The target is a STAS/SEC14 domain-containing protein from Alphaproteobacteria.

Target sequence: MSGTIRATVVDRLDLSVFEVSGRAPVDEYVRVIETHFPIHKSKNALWDLTQADLSDLDKSGISRIVDSANVVARYRDAGGRTAIVATRDVERVLLKIYSSLNELQGSTITYRVYDDLDDALAWFEPDYRPMNRMP

Starting nanobody binder, numbered sequentially along the chain: EVQLVESGGGLVQPGGSLRLSCAASGRLSSDDWVGWFRQAPGQEREFVALIAIGGGYTDYSDSAKGRFTISRDNAKNTVYLQMNSLKPEDTGVYFCAAFNVEKFSATYWGQGTQVTVSS

The predicted pose of the binder on its target:
Amino acid sequence: MSGTIRATVVDRLDLSVFEVSGRAPVDEYVRVIETHFPIHKSKNALWDLTQADLSDLDKSGISRIVDSANVVARYRDAGGRTAIVATRDVERVLLKIYSSLNELQGSTITYRVYDDLDDALAWFEPDYRPMNRMP
Amino acid sequence: EVQLVESGGGLVQPGGSLRLSCAASGRLSSDDWVGWFRQAPGQEREFVALIAIGGGYTDYSDSAKGRFTISRDNAKNTVYLQMNSLKPEDTGVYFCAAFNVEKFSATYWGQGTQVTVSS
């Protein structure tokens, strides 16, 4: 079945959270990025991919997603951070590779890849305590 | 088709060193990336180190940083993992894997080599 992307804003952290469930098409990632950031302008972003099926992504699709992220980066304050959370080790390695390539192309966004949501949230708030809500 | 073969594992005392090799049967291109992973019995496989075959990038897990060094010898089509200051928690099977940026998946995996750190 097709996947979904739910976007929410956590104002106290200047953070947009994108929860991906299932196998969202590349066009959906692009749409969400390009419609969300001009409106909400959050400095920080978190992509929760723990429920996502990434099996259909390839270089062409990733490049389109990355291009969209770079186009909207101007709506984010300087020093923006993007955390990506994924549970599978191969996917985290590939996400690190693509984040590194984007940084070499001059992205102003700092990317980090995590295997745990609480560790990712701690990056945005050093005194963060684990929430008792499920994401 | 590329096959990866790990070697260099063994039994070593805490504080010791080992050098693992990941030999590729086919040519690795400058677009390839090679990573080392490890898995202890009953635990999830975990990332250890990553290198770009084309150069210019290495990365390490927090547990490996400062103790392990990933390197490549493109003439021998081989990637190395130098492991120093070994601890019992480094015990496990070490795998290398090749990643091609054209696909969102690991392209090839080795069979693994056992590392045991024990007094």

All structures here are models, and the effects on binding are predicted from them rather than measured.

## Design 1: W33Y, E102Q, K103T

Problem: How does the starting binder, our first parent, respond to W33Y in CDR1 with E102Q and K103T in CDR3?

Solution: The combination is predicted to impair binding. Gln102 still lies against target Lys59 but lacks the salt bridge and backbone hydrogen bond that Glu102 makes with it. Tyr33, smaller than tryptophan, keeps target Ile97 and loses Leu101, while Thr103 gives up a faint contact with target Leu94. No single replacement can be blamed.

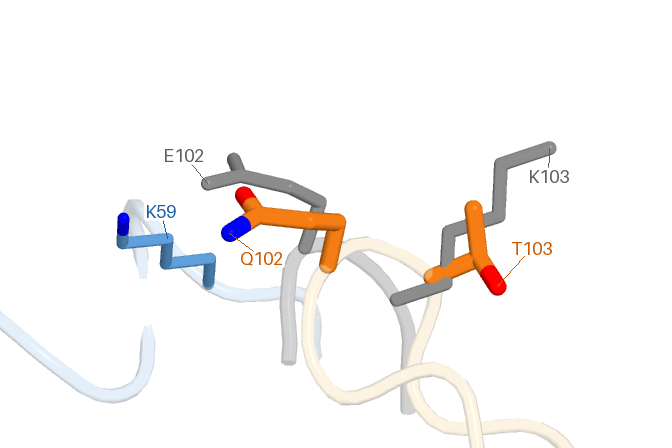
E102Q and K103T near target Lys59, with old side chains in gray, new ones in orange and target residues in blue. Dashes in these pictures mark polar contacts in a single prediction; the text follows the consensus of the predictions, so the two can differ.

## Design 2: F99I, E102Y

Problem: What follows from the CDR3 replacements F99I and E102Y?

Solution: The design comes out far behind in the prediction. Phe99 covers a hydrophobic helical patch formed by target Val90, Val93, Leu94 and Ile97, whereas Ile99 reaches only Leu94. Tyr102 keeps the backbone hydrogen bond to target Lys59 but cannot form a salt bridge. Either replacement could be responsible.

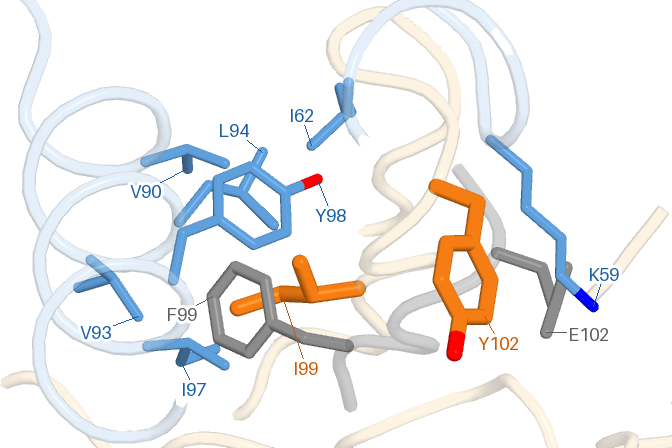
E102Y and F99I beside target Lys59, Val90, Val93, Leu94 and Ile97.

## Design 3: Y57I, E102H, F104D

Problem: How does Y57I in CDR2 fare alongside E102H and F104D in CDR3?

Solution: By the model, this design is far less likely to bind, and no reliable complex emerges. In the parent, Tyr57 hydrogen-bonds to target Ser100, and Phe104 nestles among target Leu54, Leu57, Ile62, Glu91, Leu94, Leu95 and Tyr98. Aspartate would bring a negative charge into that mostly hydrophobic pocket, a plausible cause, though the other replacements may contribute.

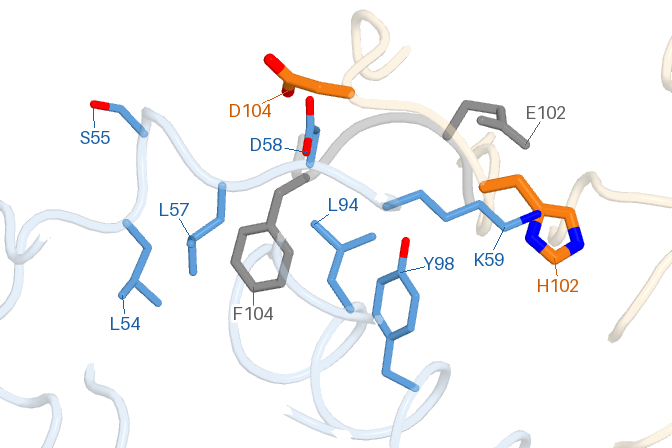
F104D and E102H laid onto the parent's pose, near target Leu54, Leu57, Lys59, Leu94 and Tyr98.

## Design 4: F99G, F104N

Problem: What happens when CDR3 trades its phenylalanines through F99G and F104N?

Solution: Predicted binding diminishes sharply, and the binder's placement becomes uncertain. Glycine has no side chain to cover the patch around target Val93, and asparagine is small and polar for the pocket Phe104 occupies. Lost hydrophobic burial at either site may explain the result.

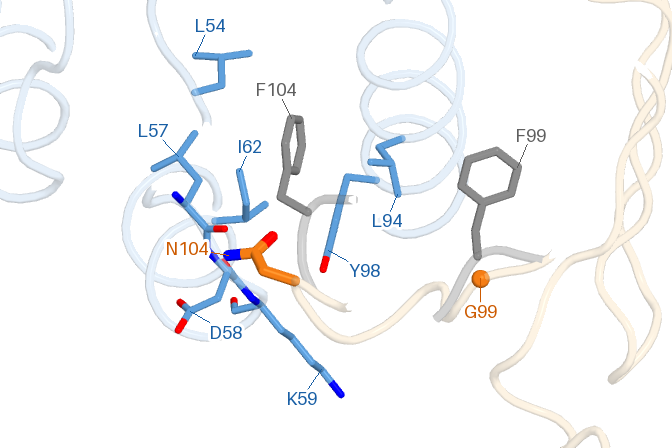
F104N and F99G superimposed on the parent's pose, with target Leu54, Leu57, Ile62, Leu94 and Tyr98.

## Design 5: W33Y, F99L, K103T

Problem: What if W33Y and K103T are joined by F99L in CDR3?

Solution: This set is predicted to improve binding and becomes the parent. Leu99 keeps only target Val93 from the phenylalanine's patch, Tyr33 keeps only target Ile97, and Thr103 grazes target Leu57 and Asp58. Meanwhile, binder Phe37 gains target Val90 and binder Val101 gains target Ile97. Smaller side chains may let their neighbours settle closer, but this comparison cannot apportion the credit.

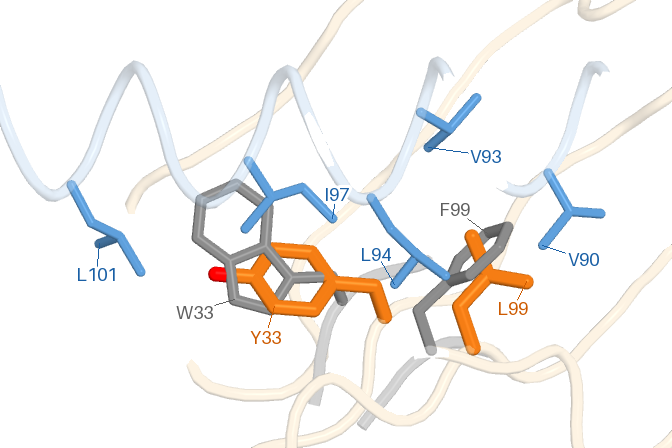
F99L and W33Y facing target Val90, Val93, Leu94, Ile97 and Leu101.

## Design 6: Y33F, T103S

Problem: What is the effect of removing a hydroxyl with Y33F and a methyl with T103S?

Solution: The pair falls behind the parent in the prediction. Phe33 still rests on target Ile97, and Ser103, like threonine, only brushes the target. Binder Phe37 and Ala106 lose target Val90, although binder Thr107 picks it up. That rearrangement may be costly, but it cannot be traced to one replacement.

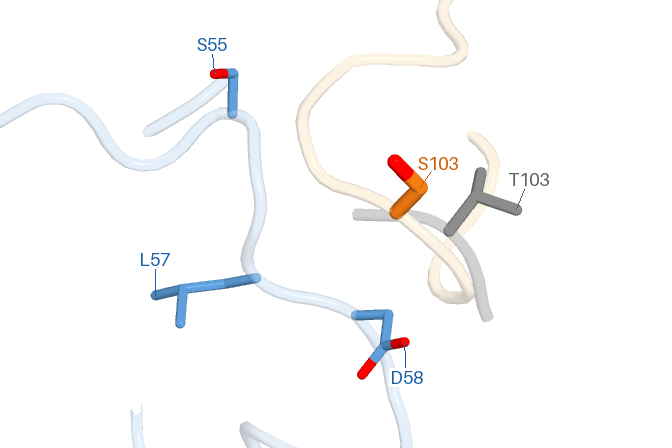
T103S next to target Ser55, Leu57 and Asp58.

## Design 7: Y33I, L99N, F104A

Problem: How does the parent respond to Y33I, L99N and F104A?

Solution: The model makes binding much less likely and finds no dependable arrangement. Alanine would leave the Phe104 pocket largely empty, asparagine would set a polar group against target Val93, and isoleucine removes the ring lying on target Ile97. Any of these could contribute.

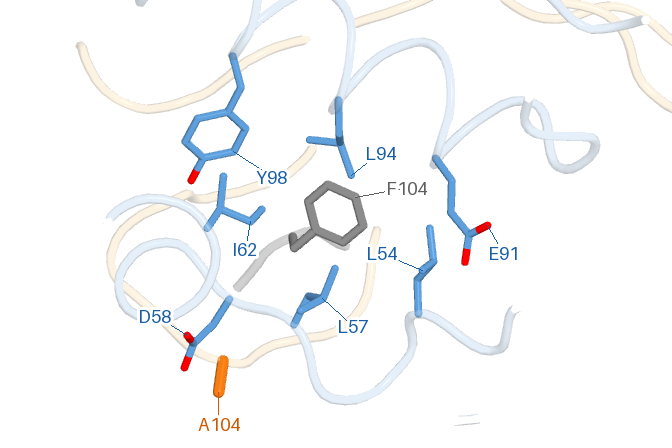
F104A placed on the parent's pose, among target Leu54, Leu57, Ile62, Glu91, Leu94 and Tyr98.

## Design 8: E102Q

Problem: What does neutralizing binder position 102 with E102Q do on its own?

Solution: Predicted binding is essentially unchanged, and the parent stays. Gln102 loses the salt bridge to target Lys59 but keeps the packing and backbone hydrogen bond, so the charge appears dispensable here. This design also differs from design 1 only by F99L. Since it matches the improved parent while design 1 trails the start, leucine appears preferable to phenylalanine at position 99 in this setting.

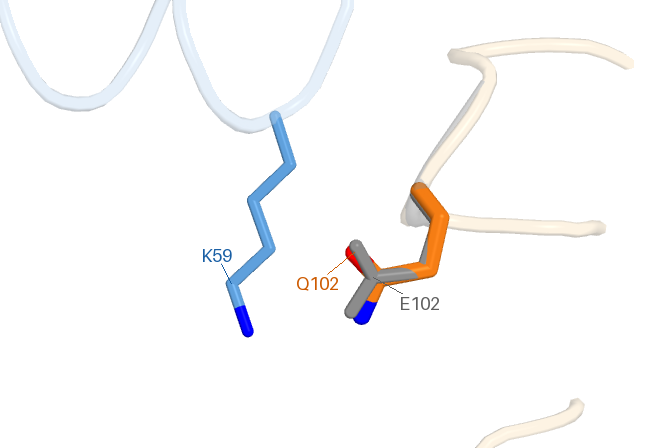
E102Q alongside target Lys59.

## Design 9: Y33M

Problem: How does a flexible side chain compare with a ring when CDR1 takes Y33M?

Solution: Methionine is predicted to impair binding. Met33 meets target Ile97 just as Tyr33 does, and binder Leu99 even gains target Val90, so the contacts do not explain the decline.

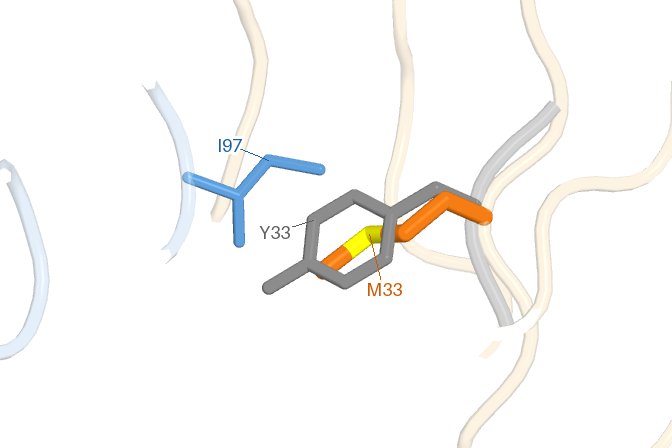
Y33M against target Ile97.

## Design 10: G54S

Problem: What comes of adding a small polar side chain to CDR2 with G54S?

Solution: The design is about level with the parent in the prediction and is not kept. Neither Gly54 nor Ser54 makes lasting contact with the target, which probably explains the tolerance.

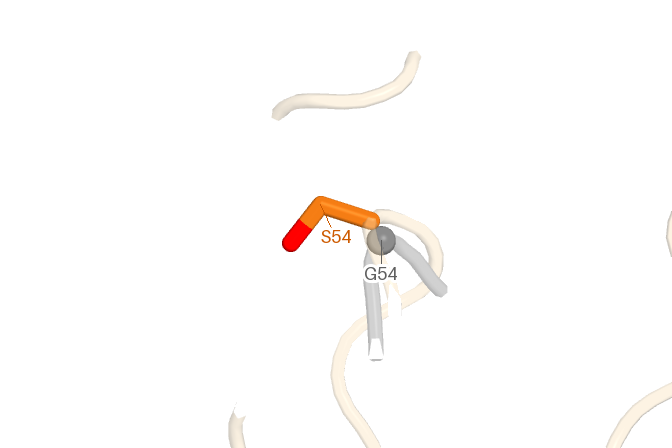
G54S, with no target residue near enough to be drawn.

## Design 11: N100I, E102Y, F104L

Problem: How does CDR3 fare with N100I, E102Y and F104L?

Solution: Together they are predicted to impair binding severely, leaving no trustworthy complex. In the parent, Asn100 only skims target Leu94, Glu102 pairs with target Lys59, and Phe104 fills its pocket. Leucine is hydrophobic but may lack the size or flat shape needed there. E102Y also appears in design 2, however, so the cause remains open.

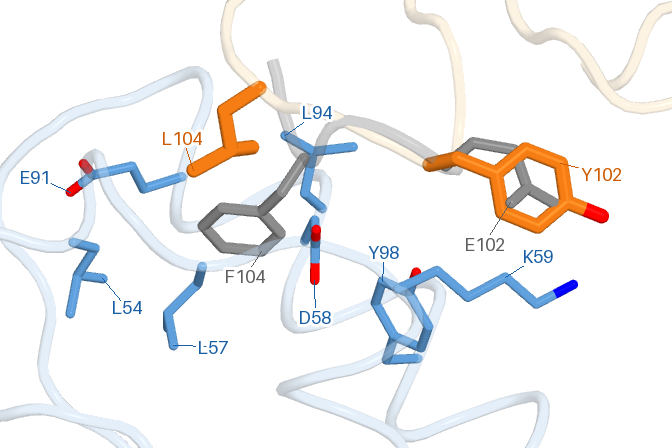
F104L and E102Y overlaid on the parent's pose, near target Leu54, Leu57, Lys59, Leu94 and Tyr98.

## Design 12: Y33R, L50V, F104E

Problem: What results from Y33R in CDR1, L50V in CDR2 and F104E in CDR3?

Solution: This design lands far behind in the prediction, without a credible binding position. Arginine would put a charge by target Ile97, valine shortens the side chain that covers target Val93 and Ile97, and glutamate would enter the hydrophobic pocket near target Glu91. Each seems a poor match, though their effects cannot be separated.

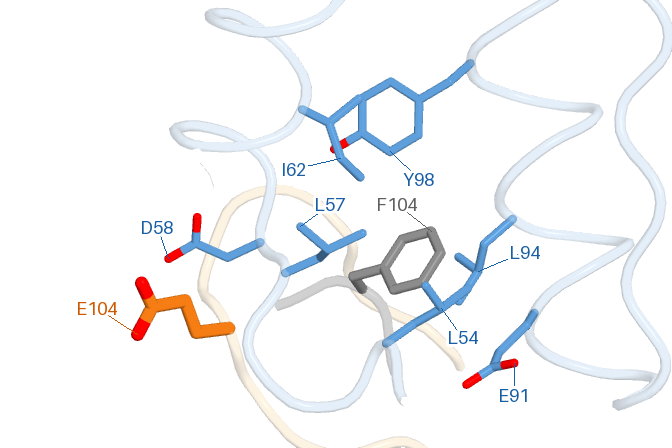
F104E laid onto the parent's pose, surrounded by target Leu54, Leu57, Ile62, Glu91, Leu94 and Tyr98.

## Design 13: Y33W, E102D, A106I

Problem: What if Y33W restores the tryptophan while CDR3 takes E102D and A106I?

Solution: Binding becomes far less likely by the model, which cannot place the binder with confidence. Trp33 is tolerated in the starting binder, so suspicion falls more on the others. Aspartate shortens the side chain lying along target Lys59, and isoleucine may crowd target Val90, where Ala106 fits. Neither idea is tested alone.

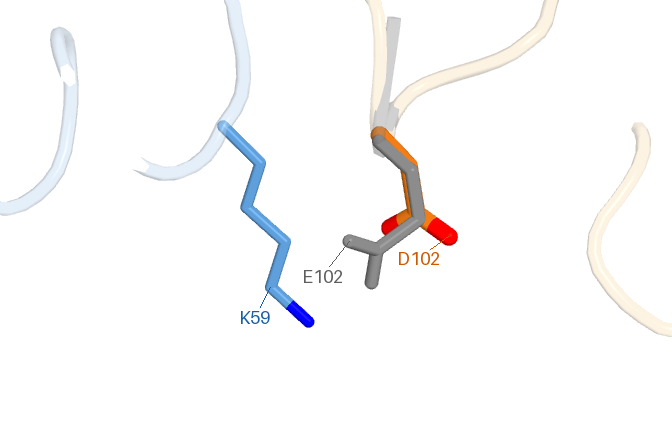
E102D near target Lys59.

## Design 14: V101M, T107E

Problem: What do the CDR3 replacements V101M and T107E do?

Solution: They are predicted to boost binding, and both pass into the new parent. Met101 keeps valine's contact with target Ile97 and its backbone hydrogen bond to target Tyr98. The longer side chain also packs against Tyr98, which binder Phe104 now releases. Position 107 has no stable target contact before or after. Methionine's reach is the more visible explanation, but Glu107 may share the credit.

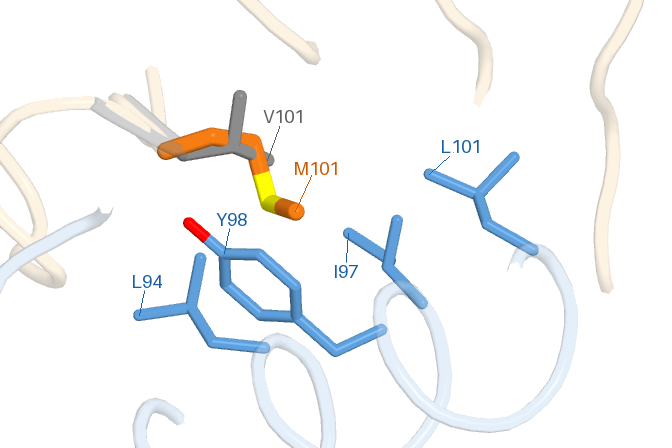
V101M beside target Leu94, Ile97, Tyr98 and Leu101.

## Design 15: S105R

Problem: How does a long, charged side chain fare in CDR3 with S105R?

Solution: The prediction hardly moves, so Ser105 stays. Arginine, like serine, makes only glancing contact with target Val90 and Leu94. Binder Tyr57 loses its hydrogen bond to target Ser100 at no evident cost.

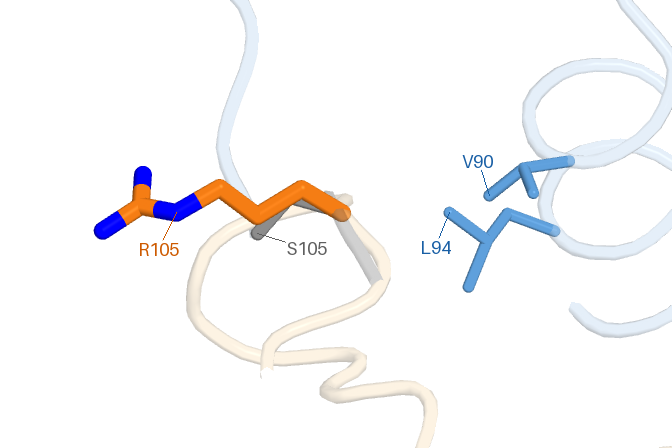
S105R near target Val90 and Leu94.

## Design 16: S105L

Problem: What about a hydrophobic side chain at the same position, S105L?

Solution: Leucine is predicted to diminish binding greatly, and the modelled complex becomes unreliable. The parent's light contacts with target Val90 and Leu94 do not explain this, and size alone cannot, since arginine is tolerated. Perhaps a polar residue here helps CDR3 keep its shape.

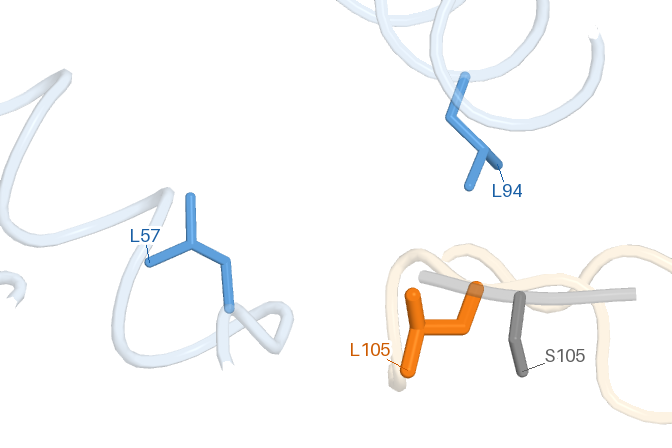
S105L with target Leu57 and Leu94.

## Design 17: M101Y

Problem: What changes when M101Y puts a ring at binder position 101?

Solution: This design is less likely to bind, by the model. Tyr101 retains methionine's contacts and adds target Lys59 and Leu101, while binder Asp59 loses its packing against target Lys96. The rigid ring may shift the binder unfavorably, but the contacts give no clear answer. Touching more of the target does not guarantee a better prediction.

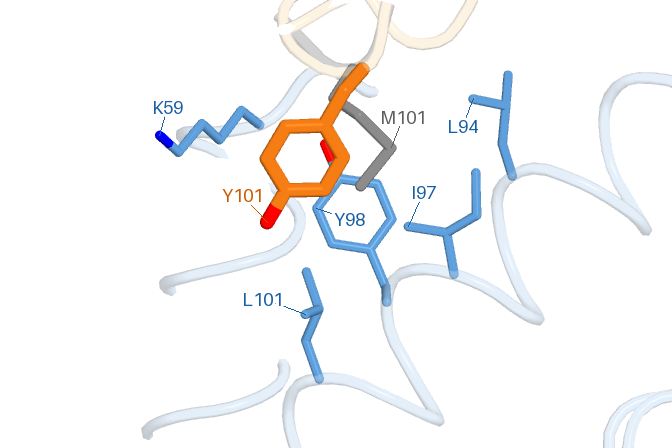
M101Y among target Lys59, Leu94, Ile97, Tyr98 and Leu101.

## Design 18: L50Y

Problem: What does a ring do in CDR2, through L50Y?

Solution: It comes out ahead in the prediction and is kept. Tyr50 lies on target Val93 and Ile97, as leucine does. Binder Tyr57 leaves target Ile97 and Ser100 and gains target Leu104, while binder Phe104 regains target Tyr98. The broader ring may cover the helix better and nudge Tyr57 toward a more hydrophobic surface.

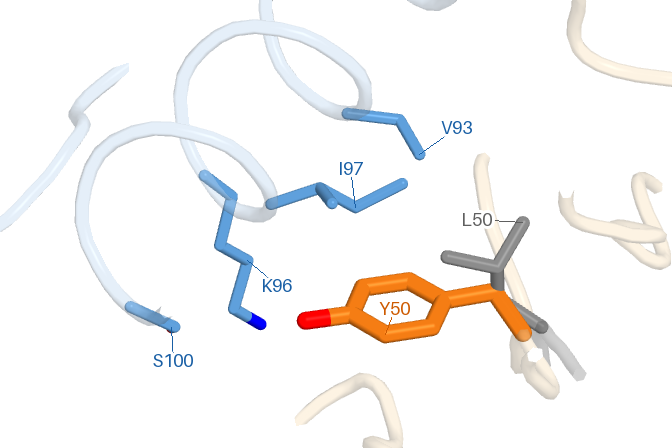
L50Y facing target Val93, Lys96, Ile97 and Ser100.

## What this target wants

Design 18 is the best overall, with a confidently modelled interface and predicted binding far better than the start's. It carries W33Y, L50Y, F99L, V101M, K103T and T107E.

Final sequence: EVQLVESGGGLVQPGGSLRLSCAASGRLSSDDYVGWFRQAPGQEREFVAYIAIGGGYTDYSDSAKGRFTISRDNAKNTVYLQMNSLKPEDTGVYFCAALNMETFSAEYWGQGTQVTVSS

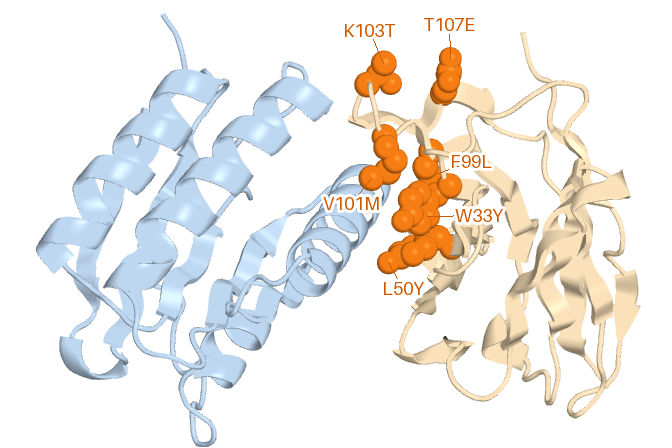
The whole final complex, with the target pale blue, the binder pale orange and the side chains that differ from the start as orange spheres.

The predictions favor hydrophobic coverage of the target's helical face. Binder Tyr33, Tyr50 and Met101 meet target Ile97, and binder Phe47 and Tyr50 cover target Val93. Binder Phe37, Ala106 and Trp109 gather around target Val90, while binder Tyr57 reaches target Leu101 and Leu104. Binder Phe104 appears to anchor the interface in the pocket between the target's helices and loop. Every design replacing it falls far behind, though always with other replacements present.

Around this core, the favored design keeps salt bridges from binder Arg45 to target Asp89 and from binder Asp59 to target Lys96. Backbone hydrogen bonds join binder Met101 to target Tyr98 and binder Glu102 to target Lys59, and glutamine serves about as well at 102.

In the binder, the predictions favor tyrosine at 33 and 50, leucine at 99, phenylalanine at 104, and flexible methionine at 101, introduced together with Glu107. They argue against methionine at 33, tyrosine at 101 and leucine at 105. Less directly, they discourage small or charged residues at 104 and added bulk at 106.